# Fitting a nanobody to the side of a helix bundle

The surface covered by this nanobody lies along the helices of a bacterial four helix bundle protein. It offers a nonpolar patch of leucine, alanine and isoleucine, set among glutamines and charged side chains of both signs.

Target sequence: MRDHRNLRAFQLADALVIDLYRATKSFPRDEMFGLTSQLRRAVVSIASNIVEGCARESQPDFVRFLDMAFSSAREVEYQLTVAARLEYLPTDLADSLNRQIVETSKVLYGLIRSLRKSTTD

Starting nanobody sequence: QVQLVESGGGMVQPGGSLRLSCAASGFTVSDRLMSWVRRAPGKGPEWVSTIVGVFGSTNYADSVKGRFTISRDNAKNTLYLQMNSLKPEDTALYYCAAEDLSGDESHWGQGTQVTVSS

A model of the two together, with the target as the first chain:
Amino acid sequence: MRDHRNLRAFQLADALVIDLYRATKSFPRDEMFGLTSQLRRAVVSIASNIVEGCARESQPDFVRFLDMAFSSAREVEYQLTVAARLEYLPTDLADSLNRQIVETSKVLYGLIRSLRKSTTD
Amino acid sequence: QVQLVESGGGMVQPGGSLRLSCAASGFTVSDRLMSWVRRAPGKGPEWVSTIVGVFGSTNYADSVKGRFTISRDNAKNTLYLQMNSLKPEDTALYYCAAEDLSGDESHWGQGTQVTVSS
């Protein structure tokens, strides 16, 4: 059983959850059950899947949950582009959040690839 | 080109305090996952603390939680570690580290020595 708090992927995802909840507070009220809700759900899913994967005993199960976290990270990346194109976010904040989600995706992908290479032989 | 320079180390008695600094150049500290890592004599690297994100989310190793505080000053592009209630087991070379956006490279300073002894 792994301590998720020691993973850089978790530290990045956890920070992003907080950042996106704060950033989406300024979204139009019409989006409360639209883009705001979807973005918040997707970003929480990144962190939650990492936590659940760390609680698993087997490495294949761990990787499976990390794959789901990576998929959710790609979803957040897309949804942030929509928010930026709709001008729901100041440009500097949108750029900073995009850099954070891209970094989260890359760290997750690197971890997944490292774990797969250690099990293929 | 990325450069990290640690300072503020020294010798202190148990129970004392030190404040470490890490001056960064070649990137913006708020754009990266920034960490403190320490290496005690004869041991491998041990993660100490991380700060990341627009609003500066922090994480700590259990061995330092409640005693150490990581922070950053974006205007000075500098990372800090406030170390209180120091113990002999905190004796180590302390490094500042930054994760690259590519995820493939970590950048480290040369470290600053902290020695806690009676």

All structures and outcomes here are computed predictions, with no binding measured. Each candidate adds swaps to the parent, the best design so far, and replaces it only if predicted to bind better. Numbering is sequential along each chain rather than by antibody convention, and residues belong to the binder unless assigned to the target.

## Leu33Tyr/Phe55Lys

Leu33, in the CDR1 loop, rests against target Arg8 and Leu12, while Phe55 in CDR2 covers target Asp19 and Arg22. According to the prediction, this candidate binds far worse than the parent. No reliable pose emerges, but lysine may be repelled by target Arg22, and tyrosine may bury an unpaired hydroxyl.

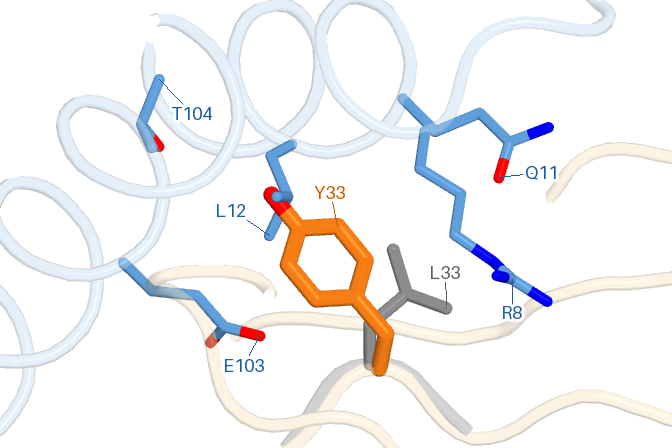
Leu33Tyr laid onto the parent's pose, with the old side chain gray, the new one orange, and target residues including Arg8, Gln11 and Leu12 blue. In every panel, a dashed line is a polar contact in that particular model; a bond that most other predictions lack is treated as absent in the text.

## Ser30Thr/Arg32Lys

Neither Ser30 nor Arg32, both in CDR1, touches the target consistently. The computed binding outlook is likely negative. The candidate's placement is uncertain, and the contacts do not explain why such conservative swaps should hurt.

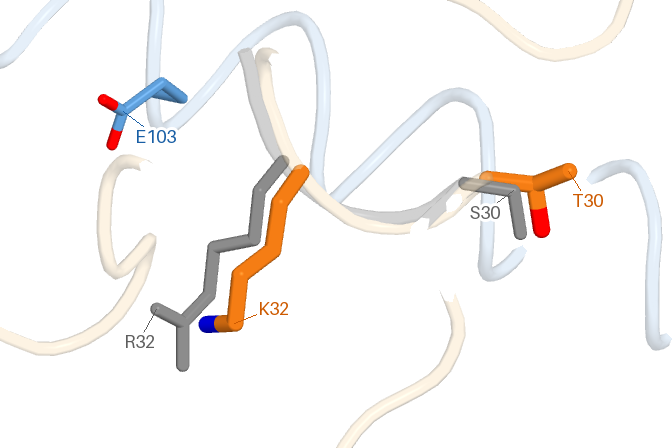
Ser30Thr/Arg32Lys, shown with target Glu103.

## Leu33Trp/Glu99Phe

Leu33 and the CDR3 residue Glu99 both lie against target Arg8, Glu99 forming a salt bridge. Modelled with the target, the candidate is seemingly a weaker binder, with no settled pose. Phenylalanine cannot keep the bridge, and two bulky side chains may crowd the arginine.

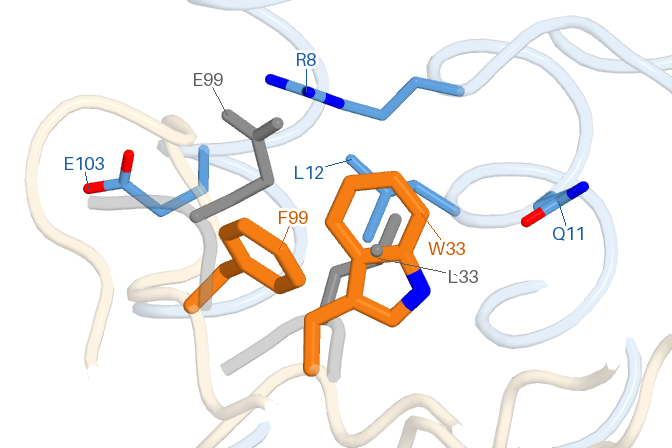
Leu33Trp/Glu99Phe with target Arg8, Gln11, Leu12 and Glu103.

## Phe55Asn/Leu101Gln

Phe55 lies over target Asp19 and Arg22, and Leu101 in CDR3 meets target Arg99 and Glu103. Given these swaps, the candidate is expected to fall far short of the parent in binding. Its pose is unresolved, but the amides may pack poorly against the carbon stems of those charged residues.

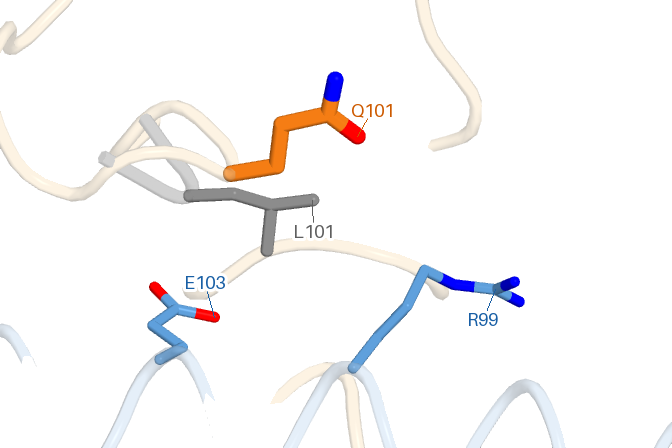
Leu101Gln laid onto the parent's pose, with target Arg99 and Glu103.

## Leu33Gln/Thr50His

Leu33 contacts target Arg8 and Leu12, and Thr50 in CDR2 hydrogen bonds to target Gln11. Predicted binding deteriorates, leaving no dependable pose. Glutamine probably weakens the nonpolar packing, while histidine may be too large to reproduce threonine's bond.

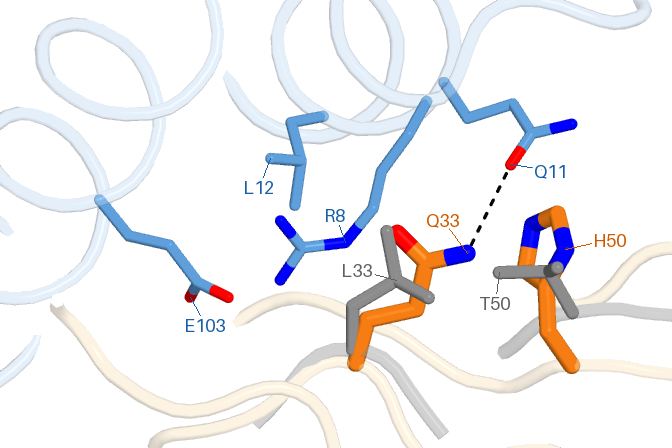
Leu33Gln/Thr50His with target Arg8, Gln11 and Leu12.

## Asp31Tyr/Ser106Asn

Asp31 in CDR1 forms a salt bridge with target Arg99, whereas Ser106 in CDR3 only grazes target Arg8. Assessed against the target, the candidate shows a predicted loss in affinity. Its contacts are uncertain, but removal of the charge pair is a plausible cause.

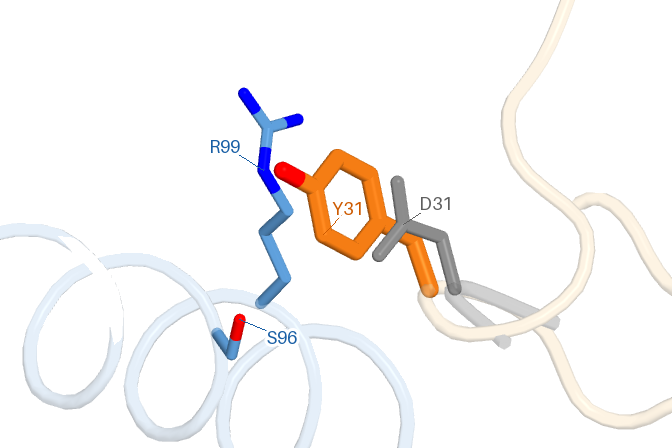
Asp31Tyr with target Ser96 and Arg99.

## Leu33Phe/Ser102Gly

Leu33 sits against target Arg8 and Leu12, and Ser102 in CDR3 brushes target Lys106. According to the prediction, this candidate binds better than the parent, so both swaps carry forward.

Phe33 keeps the leucine's partners and also reaches target Gln11, while Gly102 makes a backbone hydrogen bond to target Glu103. The ring probably fills the space more fully without adding a polar group, and glycine's flexibility may let the backbone approach the helix. Either swap, or both, could be responsible.

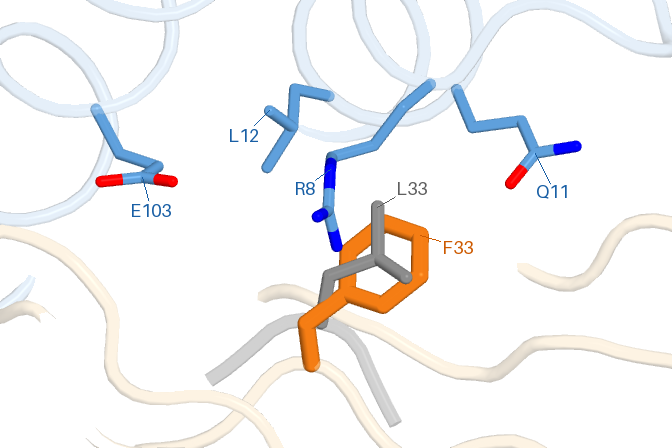
Leu33Phe with target Arg8, Gln11, Leu12 and Glu103.

## Phe33Tyr/Gly53Glu

Phe33 now spans target Arg8, Gln11 and Leu12, and Gly53 in CDR2 skims target Ala15, Asp19 and Gln100. The computed binding outlook is strongly negative, with no trustworthy pose. Glutamate may lack room or be repelled by target Asp19, and the added hydroxyl may suit the nonpolar patch poorly.

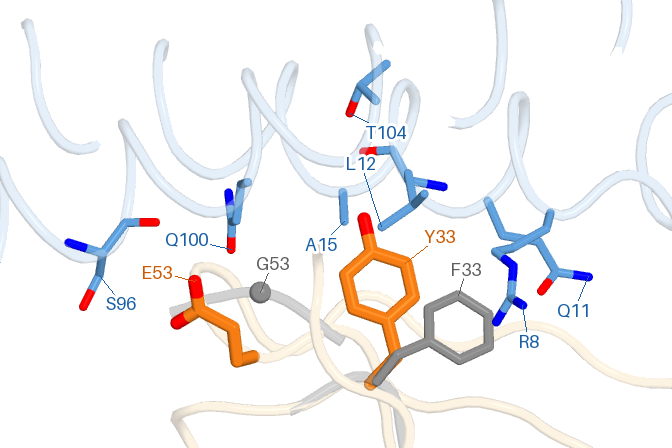
Phe33Tyr/Gly53Glu laid onto the parent's pose, with target Arg8, Leu12, Ala15 and Gln100.

## Gly102Ser/Ser106Gly

Gly102 bonds through its backbone to target Glu103, while Ser106 has no lasting contact. In the model, the candidate is seemingly a much weaker binder and cannot be placed reliably. Restoring serine may disturb the backbone bond, although the new glycine could also loosen CDR3.

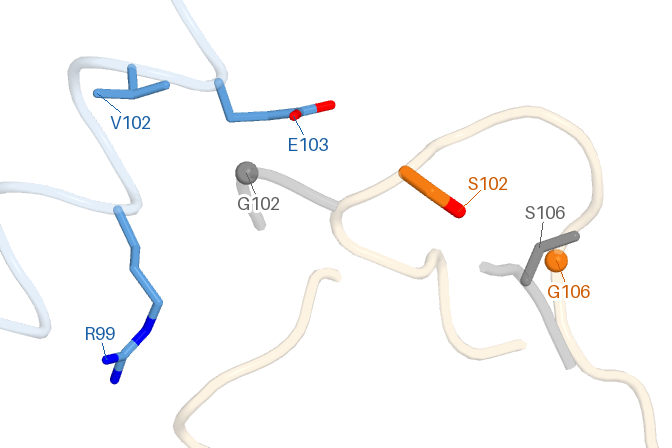
Gly102Ser/Ser106Gly laid onto the parent's pose, with target Arg99, Val102 and Glu103.

## Phe33Trp/Ser57His

Phe33 presses against target Arg8, Gln11 and Leu12, and Ser57 in CDR2 against target Ala15. With these swaps, binding is expected to fall well below the parent's. No clear pose results, but both side chains grow, so crowding is a reasonable inference.

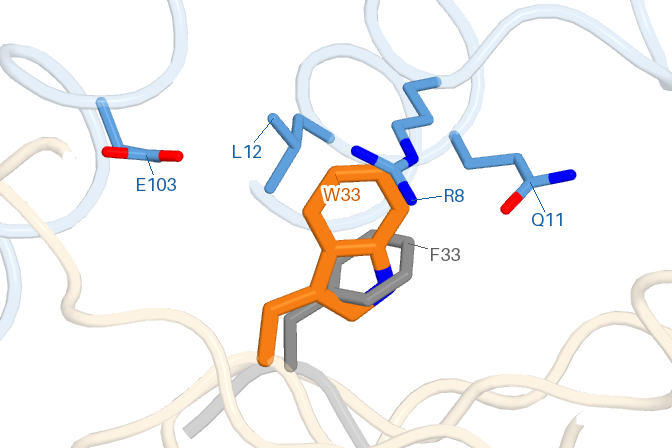
Phe33Trp with target Arg8, Gln11 and Leu12.

## Asp100Glu/Gly102Thr

Asp100 in CDR3 lightly touches target Glu103, the bonding partner of Gly102. Predicted binding deteriorates relative to the parent. Glu100 remains a marginal contact, while Thr102 leans on target Arg99 and makes a backbone hydrogen bond to target Lys106 instead. The branched side chain apparently shifts the loop into a less favorable arrangement.

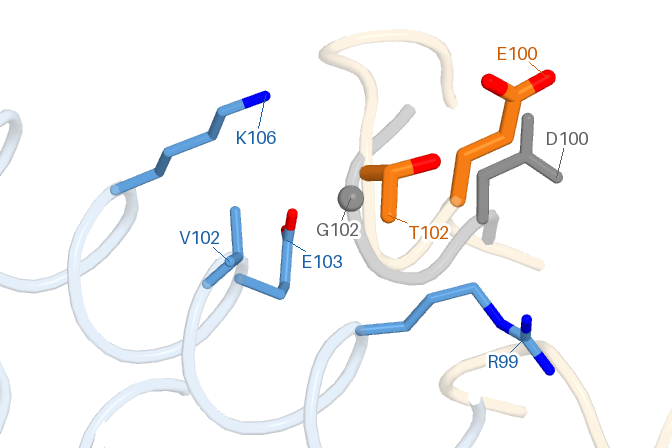
Asp100Glu/Gly102Thr with target Arg99, Glu103 and Lys106.

## Gly53Ala/Leu101Ala

Gly53 lies just within reach of target Ala15, Asp19 and Gln100, and Leu101 rests on target Arg99 and Glu103. The computed result is a large loss in affinity, with the pose undetermined. Even a methyl group may crowd position 53, and Ala101 may give up packing without offering another interaction.

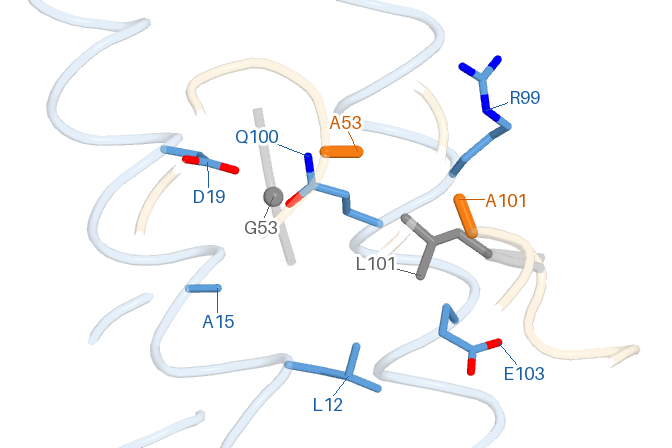
Gly53Ala/Leu101Ala with target Ala15, Asp19, Arg99 and Glu103.

## Leu101Val/Gly102Ser

Leu101 and Gly102 both engage target Glu103, and the leucine also meets target Arg99. According to the prediction, this candidate binds far worse, with no secure placement. Gly102Ser again accompanies a large loss, suggesting that the loop favors glycine, though valine's shorter reach may contribute.

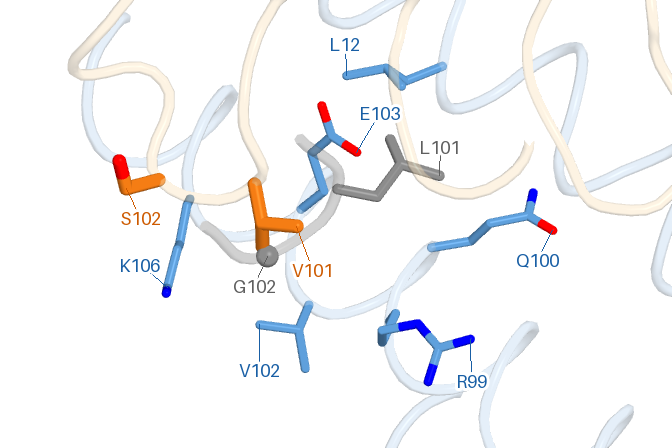
Leu101Val/Gly102Ser with target Arg99, Glu103 and Lys106.

## Arg32Tyr/Leu101Asp

Arg32 has no regular partner on the target, while Leu101 lies against target Arg99 and Glu103. The computed binding outlook is strongly positive, and this candidate becomes the parent.

Asp101 forms a salt bridge with target Lys106 and a backbone hydrogen bond to target Glu103. These plausibly outweigh both the lost leucine packing and a new close approach between two acids, binder Asp100 and target Glu103. Glutamine, alanine and valine could offer no such charge pair. Tyr32 makes no consistent contact, but an indirect contribution cannot be excluded.

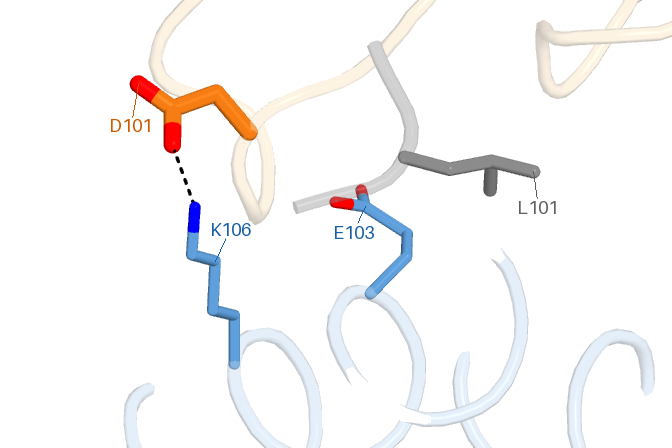
Leu101Asp with target Glu103 and Lys106, the earlier binder laid onto the candidate's pose.

## Gly53Glu/Phe55Trp

Gly53 grazes target Asp19 and Gln100. Phe55 covers target Asp19 and Arg22 and bonds to that aspartate through its backbone. Given these swaps, the candidate is expected to fall far short of the parent in binding. Its pose is uncertain, but extra bulk and negative charge may push CDR2 away from the aspartate.

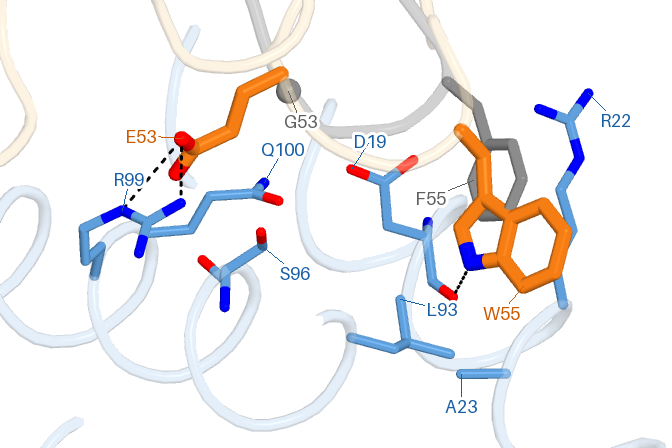
Gly53Glu/Phe55Trp with target Asp19, Arg22, Leu93 and Gln100.

## Phe33Glu/Gly102Tyr

Phe33 contacts target Arg8, Gln11 and Leu12, and Gly102 bonds to target Glu103. Predicted binding deteriorates sharply, without a convincing pose. Burying a charge beside target Leu12 may cost more than pairing with the arginine could return, and tyrosine probably constrains the CDR3 backbone.

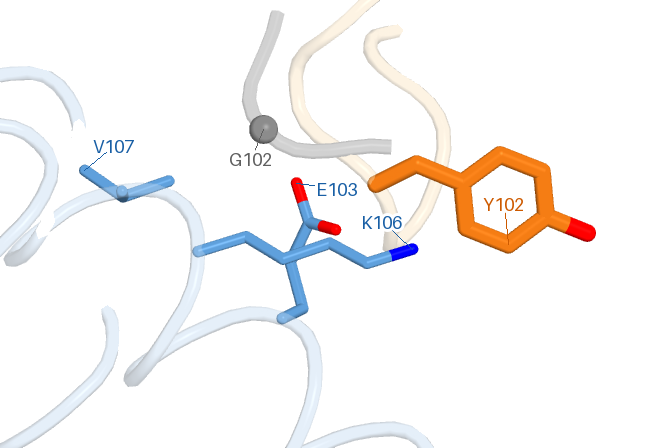
Gly102Tyr laid onto the parent's pose, with target Glu103, Lys106 and Val107.

## Val52Ser/Glu99Asn

Val52 in CDR2 makes glancing contact with target Gln11, Leu12 and Ala15, and Glu99 pairs with target Arg8. Assessed against the target, the candidate shows a large predicted loss in affinity. Its contacts are unresolved, but the missing salt bridge and a more polar residue beside the nonpolar patch could both matter.

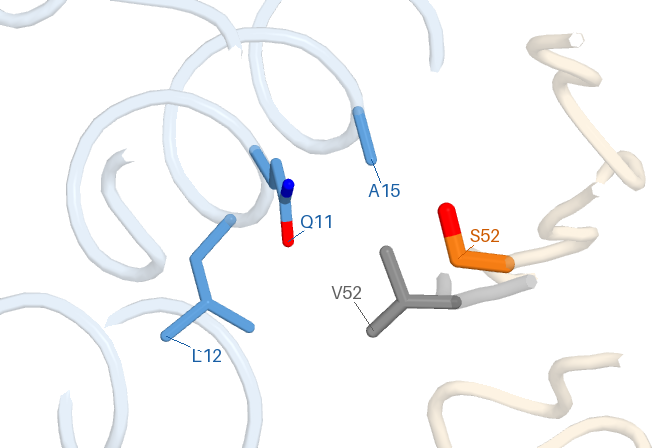
Val52Ser with target Gln11, Leu12 and Ala15.

## Arg32Tyr/Leu33Phe/Leu101Asp/Ser102Gly

The best design overall carries these four swaps. It is predicted to bind far better than the starting nanobody, with moderate confidence in the modelled interface.

Final nanobody sequence: QVQLVESGGGMVQPGGSLRLSCAASGFTVSDYFMSWVRRAPGKGPEWVSTIVGVFGSTNYADSVKGRFTISRDNAKNTLYLQMNSLKPEDTALYYCAAEDDGGDESHWGQGTQVTVSS

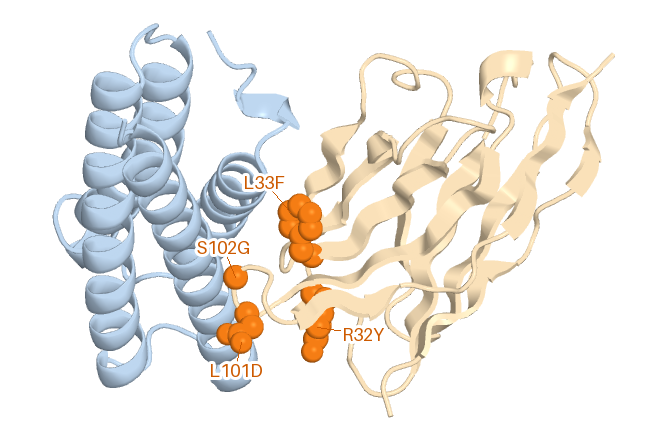
The whole final complex, with the target pale blue, the binder pale orange and the side chains that differ from the start as orange spheres.

## What this target wants from a binder

The predictions favor nonpolar packing supported by matched charges. Phenylalanine at position 33 covers target Arg8, Gln11 and Leu12, while acids at binder positions 31, 99 and 101 pair with target Arg99, Arg8 and Lys106, respectively. Glycine at 102 appears to help CDR3 bond to target Glu103.

In CDR2, the favored design keeps Thr50 bonded to target Gln11, small residues at 53 and 57, and Val54 and Phe55 with their backbones bonded to target Asp19. The framework adds Trp47 against target Gln11 and Asp62 paired with target Arg5.

The predictions disfavor larger or more polar residues at 33, replacing the glycines at 53 and 102, replacing Phe55, and removing the acids at 31 and 99. Because every swap is tested alongside another, each single-position preference remains an inference.